The surface this antibody Fv covers on a bacterial glutaredoxin runs from the end of a helix and its glycine-rich loop, across a pair of strands and the turn between them, to a partly hydrophobic patch on the C-terminal helices. The structures and binding changes described here are all computed, and none is confirmed by measurement.

The target sequence is MAQIVLYTKSYCPYSKNCKIFLEEKNVDYSEKIVEDDPTLEKEMETKSGGRTDTPQVFINDHHIGTFDDLKALDSQGELDKMLDL

The starting Fv is VH: QVQLVQSGAEVKKPGSSVKVSCKASGGSFSSDAFSWVRQAPGQGLEWMGGIIPIFDLANYAQKFQGRVTITADESTSTAYMELSSLRSEDTAVYYCARIEPGNLGHALDVWGQGTTVTVSS VL: QSVLTQPPSVSEAPRQRVTISCSGSSSFLGNYAINWYQQLPGKAPKLLIYYNDDRPSGVSDRFSGSKSGTSASLAISGLQSEDEADYYCAASGNGILAKVFGGGTQLTVL

Numbering is sequential along each chain and follows no antibody scheme. At the start, heavy S31, I52, F55 and P101 surround target H62, and heavy L57 lies against the helical patch. Heavy H106 meets the helix end at target K47 and S48, while light Y32 and A33 touch the loop beyond. Each step is compared with the reference, the best design so far.

The first step pairs light N31→I with light A33→G and is predicted to be strongly deleterious. In the reference, light N31 grazes the target loop from G49 to T52, and light A33 forms a main-chain hydrogen bond with target G49. The variant cannot be placed reliably. Glycine may loosen that stretch of backbone, but the two replacements cannot be separated.

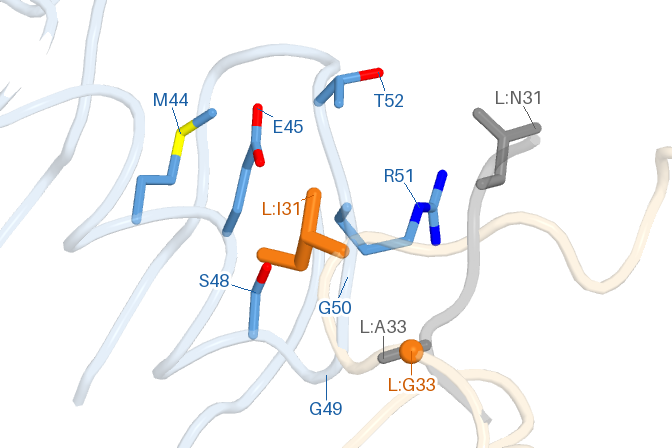
Light N31→I and A33→G are laid onto the earlier pose near target G49, G50, R51 and T52, with old side chains gray, new ones orange and target residues blue. Each close-up shows one of several predicted models, with close polar atoms joined by dashes; the text counts only contacts that most of the models share.

With heavy F55→I and L104→F, the Fv is predicted to bind worse. Heavy F55 rests against target I59, N60, H62 and M82, whereas heavy L104 has no stable contact. No trustworthy pose emerges, so loss of the ring's packing is only a plausible explanation.

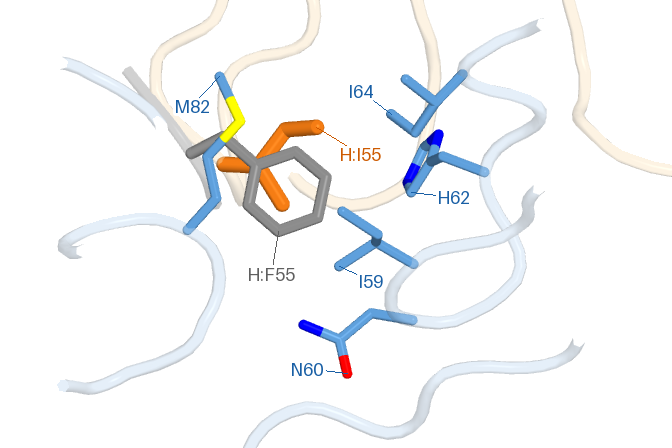
Heavy F55→I is shown with target I59, N60, H62 and M82.

Heavy P101→Y, made alone, is predicted to be strongly deleterious. The proline lies against target H62, and the variant's binding mode is uncertain. Tyrosine may be too bulky here, or CDR-H3 may depend on proline's backbone restraint.

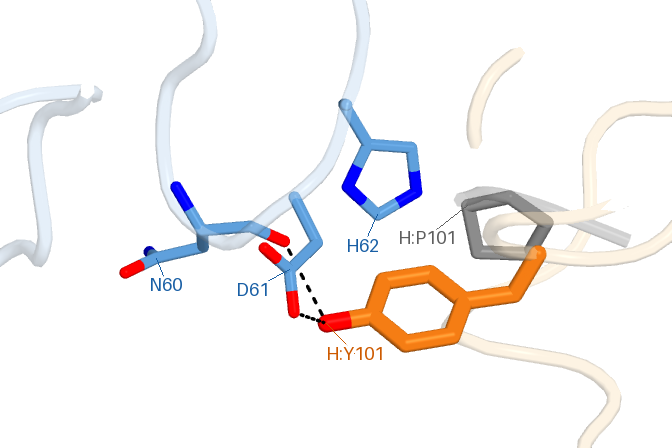
Heavy P101→Y appears beside target N60, D61 and H62.

Combining heavy F55→H with heavy P101→Y gives worse predicted binding. Both original residues touch target H62, and the new complex is not modelled with confidence. The penalty is milder than for the tyrosine alone, but there is no dependable structure to explain why.

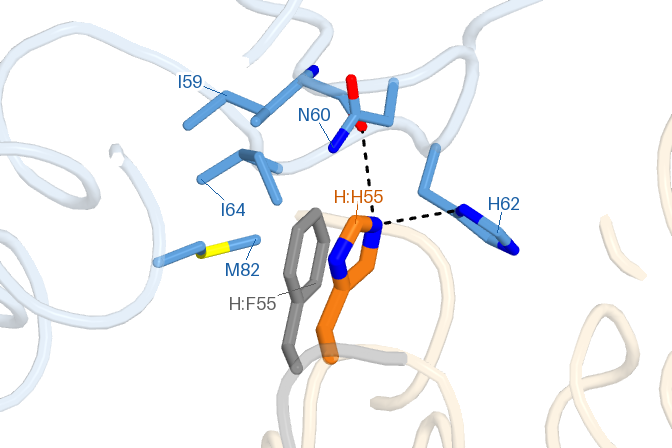
Heavy F55→H is drawn among target I59, N60, H62 and M82.

The conservative replacement heavy I52→V is predicted to be deleterious. Isoleucine presses against target H62, and valine, one carbon smaller, may cover that ring less well. This remains an inference, since the variant has no reliable pose.

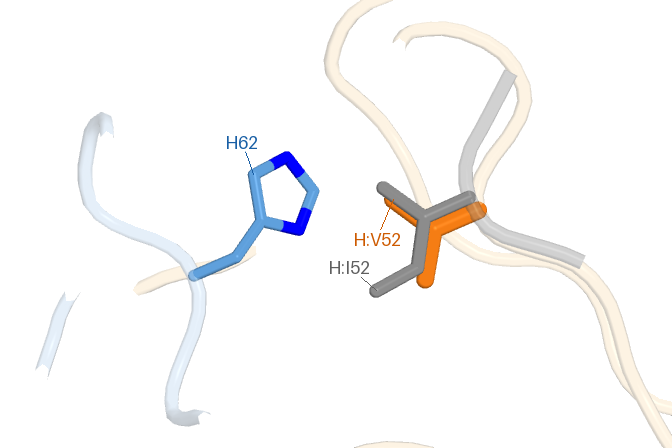
Heavy I52→V is shown next to target H62.

Heavy I52→Q, heavy F55→W and light Y32→P together are expected to bind worse. They alter the hydrophobic surroundings of target H62 and remove the ring lying on target R51. The new contacts are unresolved, and any of these replacements could be responsible.

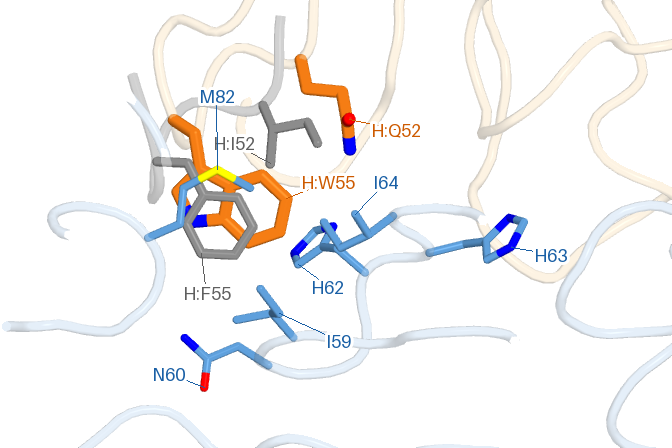
Heavy F55→W and I52→Q appear with target I59, N60, H62, H63 and M82.

Heavy I99→Q is predicted to be strongly beneficial, and this variant becomes the reference. Neither side chain at this CDR-H3 position touches the target steadily, but contacts shift elsewhere. Heavy P101 gains packing against target D61, and light I96 reaches target L73 while giving up its main-chain hydrogen bond to target H63. The effect therefore looks indirect, perhaps through a change in how the loops sit.

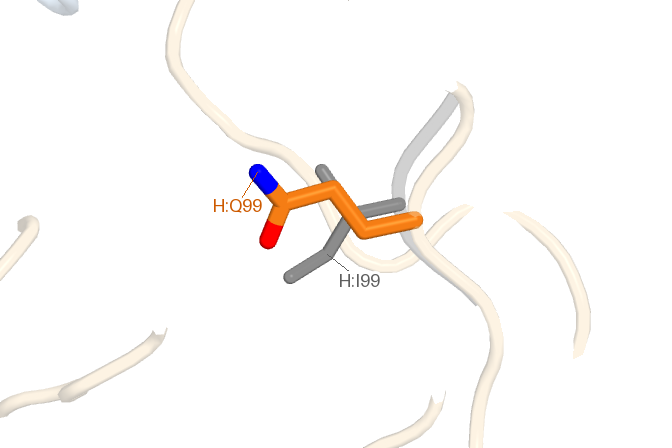
Heavy I99→Q is shown with no target residue near enough to draw.

After heavy F55→Y, predicted binding is much worse. The tyrosine hydrogen-bonds to target N60, makes a backbone hydrogen bond to target K81 and still touches target M82. However, phenylalanine's packing against target I59, N60 and H62 is gone, as is the backbone bond from heavy D56 to target K81. The hydroxyl seems to displace the ring, and the new polar contacts apparently do not compensate.

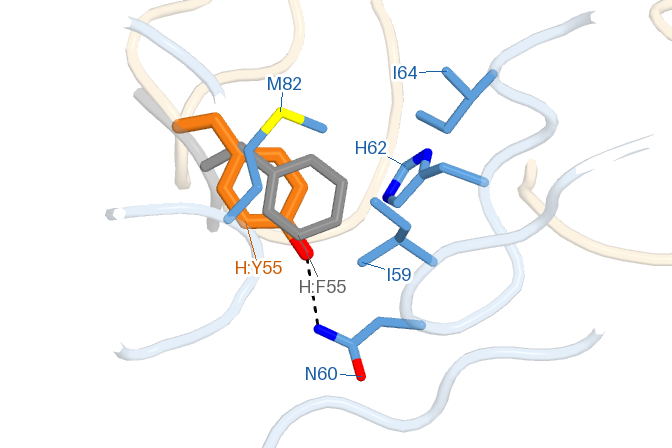
Heavy F55→Y is seen against target I59, N60, H62 and M82.

The next step combines heavy F55→D, heavy N103→L and light N31→D, and is predicted to be strongly deleterious. Heavy D55 bonds to target N60 and keeps M82 but loses I59 and H62, much as tyrosine does. Heavy L103 packs more closely on target T46, while light D31 still only skims the loop. Placing a charge where the phenyl ring sat is the likeliest cost, although it is not isolated.

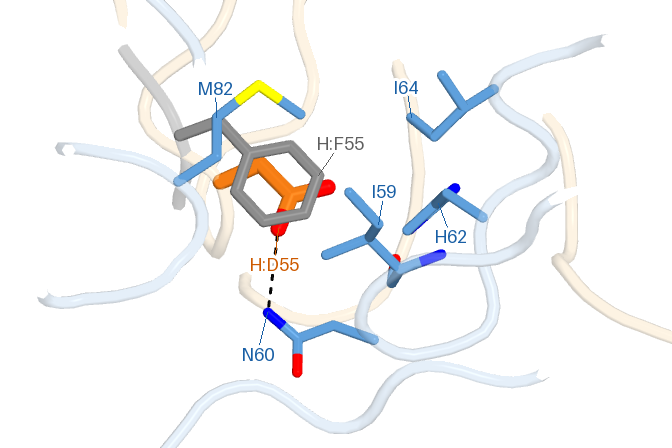
Heavy F55→D is shown near target I59, N60, H62 and M82.

The variant with heavy I52→T and H106→N is predicted to bind worse. Threonine maintains contact with target H62. Asparagine keeps the hydrogen bond to the backbone of target K47 but lacks histidine's packing against target S48, G49 and H63. It may be too short for this site, though the threonine could also contribute.

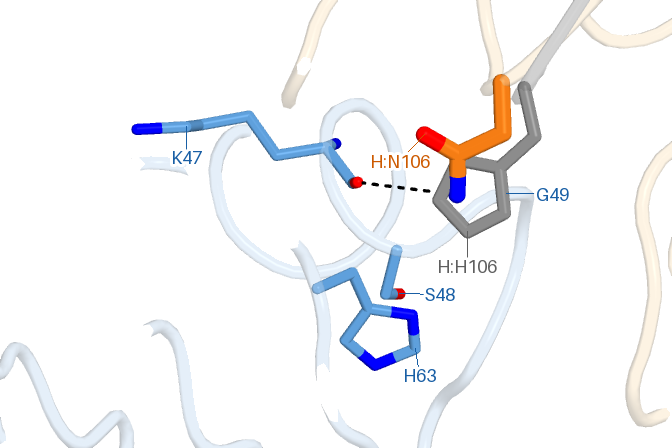
Heavy H106→N appears with target K47, S48, G49 and H63.

Heavy H106→Q with light N94→D is predicted to be beneficial, and both are carried forward. Glutamine retains the bond to target K47 and the packing on S48 and G49, and adds hydrogen bonds to the S48 backbone and to H63. A long, flexible amide suits a helix end, where backbone carbonyls lack their usual partners. Light N94, which bonds to target D69 in the starting design, has no stable contact in the reference, nor does the aspartate. The contacts point to glutamine, but the credit stays with the pair.

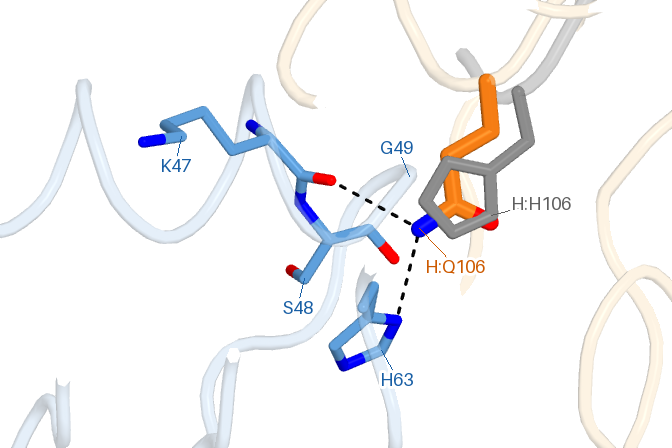
Heavy H106→Q is drawn beside target K47, S48, G49 and H63.

With heavy G105→A, light L29→F and light N31→K, the design is predicted to bind better and becomes the reference. Heavy A105 only brushes target T46 and G49, as glycine does, and light position 29 makes no lasting contact either way. Light K31 preserves a main-chain bond to target R51 while bringing a like charge near it, and heavy Q106 loses its packing on target G49. These contacts do not explain the gain.

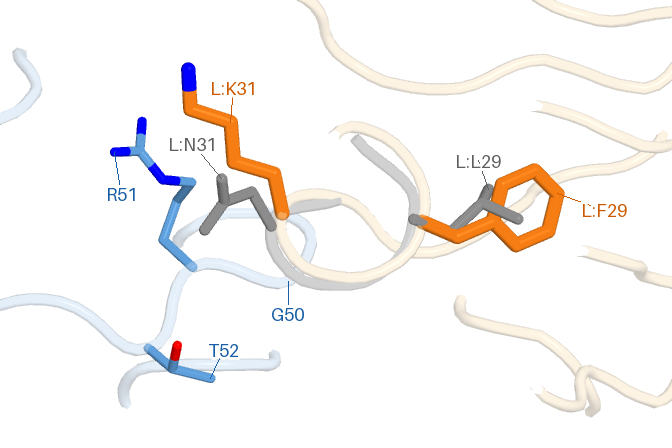
Light N31→K and L29→F are shown with target G50, R51 and T52.

On its own, heavy Q106→N is predicted to be deleterious. The bond to the backbone of target K47 survives, but the interactions with target S48 and H63 disappear, and a new backbone bond from heavy F55 to target K81 does not make up for them. Because the amide is unchanged and only a methylene is removed, reach is probably what matters.

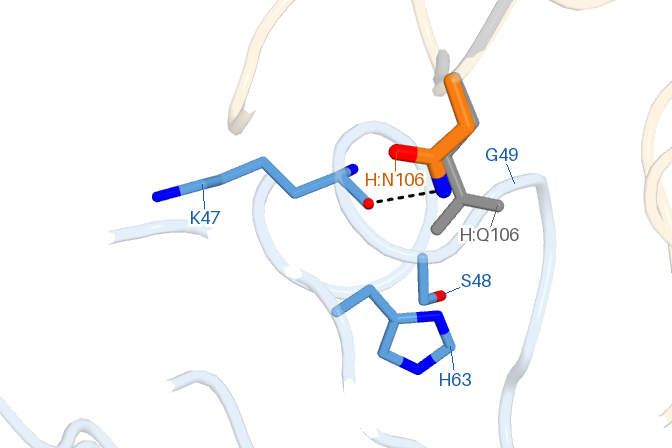
Heavy Q106→N is seen alongside target K47, S48, G49 and H63.

Heavy D32→N, heavy F55→V and light Y32→S give much worse predicted binding. Heavy position 32 stays at the margin of target H62. Valine touches target A2 and M82 but abandons I59, N60 and H62, with heavy I54 taking up contact with N60. Serine loses tyrosine's packing on target R51, and heavy Q106 loses its bond to target K47. Removing aromatic rings from both sides of the interface plausibly accounts for the drop.

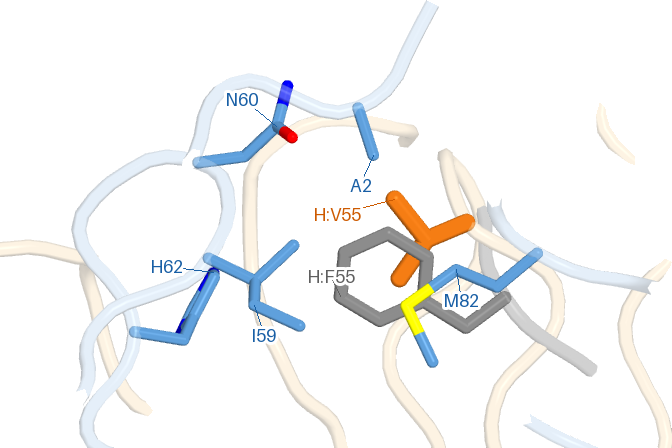
Heavy F55→V appears with target A2, I59, N60, H62 and M82.

The combination of heavy F55→L, D56→N and P101→L is predicted to be strongly deleterious. In the reference, heavy D56 makes a backbone hydrogen bond and a salt bridge with target K81, and neutral asparagine cannot supply the latter. The ring and proline flanking target H62 also go. Without a credible pose, the loss cannot be apportioned.

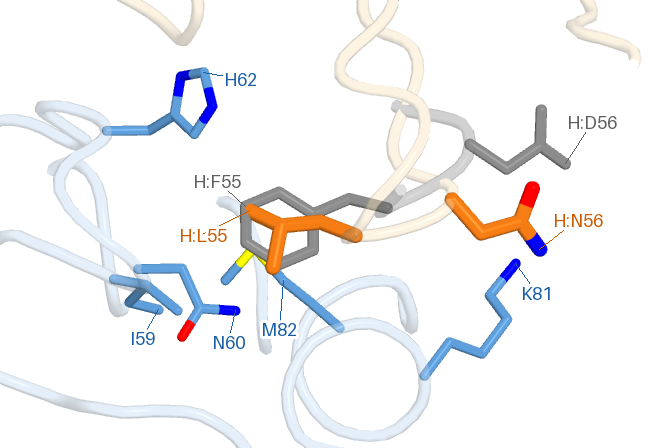
Heavy F55→L and D56→N are drawn with target I59, N60, H62, K81 and M82.

For heavy L57→F with heavy Q106→S, the prediction is worse binding. Phenylalanine covers target L73, E78 and M82 just as leucine does. Serine merely grazes target G49 and loses glutamine's bonds to target K47, S48 and H63. That makes serine the likelier cause, consistent with asparagine at the same position.

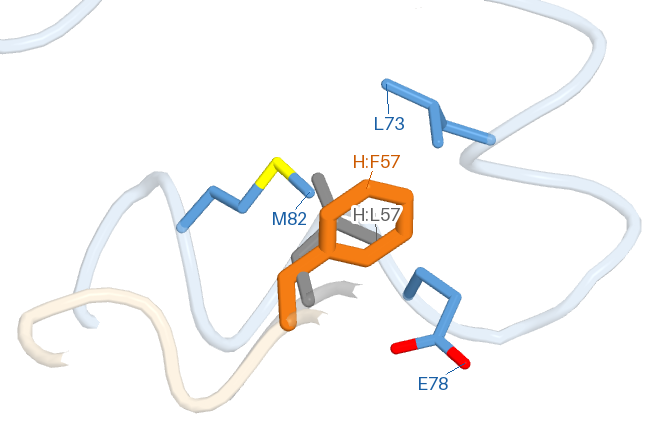
Heavy L57→F is shown against target L73, E78 and M82.

Light G30→K, Y32→H and I96→L are together predicted to be deleterious. Light position 30 remains peripheral, near target G50 and T52. Histidine does not reproduce tyrosine's packing on target R51, and the main-chain bond from light K31 to that arginine is lost. Leucine keeps target I64 but no longer reaches L73. Either the histidine or the leucine could explain the result.

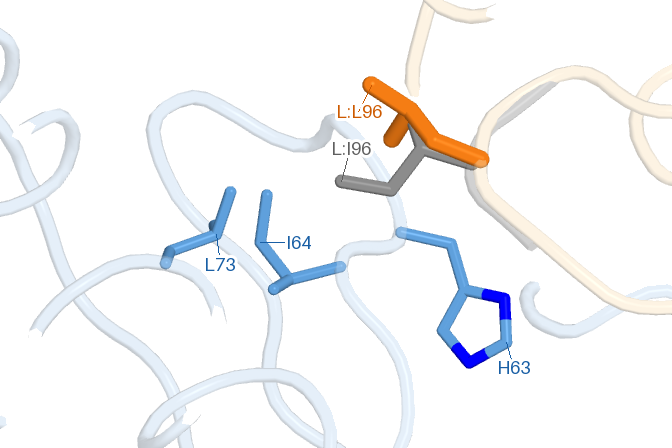
Light I96→L appears beside target H63, I64 and L73.

The best design overall carries heavy I99→Q, G105→A and H106→Q with light L29→F, N31→K and N94→D. It is predicted to bind much better than the start, and its interface is modelled with confidence.

Its sequence is VH: QVQLVQSGAEVKKPGSSVKVSCKASGGSFSSDAFSWVRQAPGQGLEWMGGIIPIFDLANYAQKFQGRVTITADESTSTAYMELSSLRSEDTAVYYCARQEPGNLAQALDVWGQGTTVTVSS VL: QSVLTQPPSVSEAPRQRVTISCSGSSSFFGKYAINWYQQLPGKAPKLLIYYNDDRPSGVSDRFSGSKSGTSASLAISGLQSEDEADYYCAASGDGILAKVFGGGTQLTVL

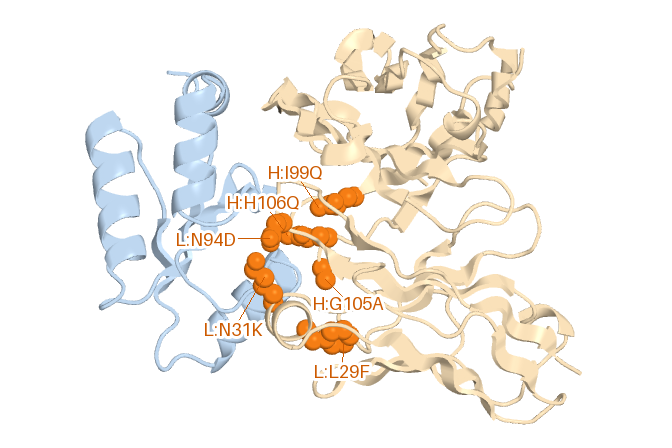
The whole final complex is shown with the target pale blue, the binder pale orange and side chains that differ from the start as orange spheres.

The predictions favor a binder that encloses target H62 with closely fitting nonpolar side chains: isoleucine at heavy 52, proline at heavy 101 and phenylalanine at heavy 55, whose ring also spans target I59, N60 and M82. At heavy 106 they favor glutamine, long enough to link the helix-end backbone with target H63. Glutamine at heavy 99 is the only individually isolated gain, despite having no steady contact of its own.

Less directly, from combined replacements, they favor keeping light Y32 on target R51, light I96 against target I64 and L73, and an acidic residue at heavy 56 opposite target K81. Heavy L57 supplies hydrophobic cover for the helical patch, and the light CDR-L1 backbone bonds to the glycine-rich loop. The changes to avoid, by these predictions, are polar or smaller residues at heavy 55, trimming heavy 52, bulk in place of proline at heavy 101, and short side chains at heavy 106.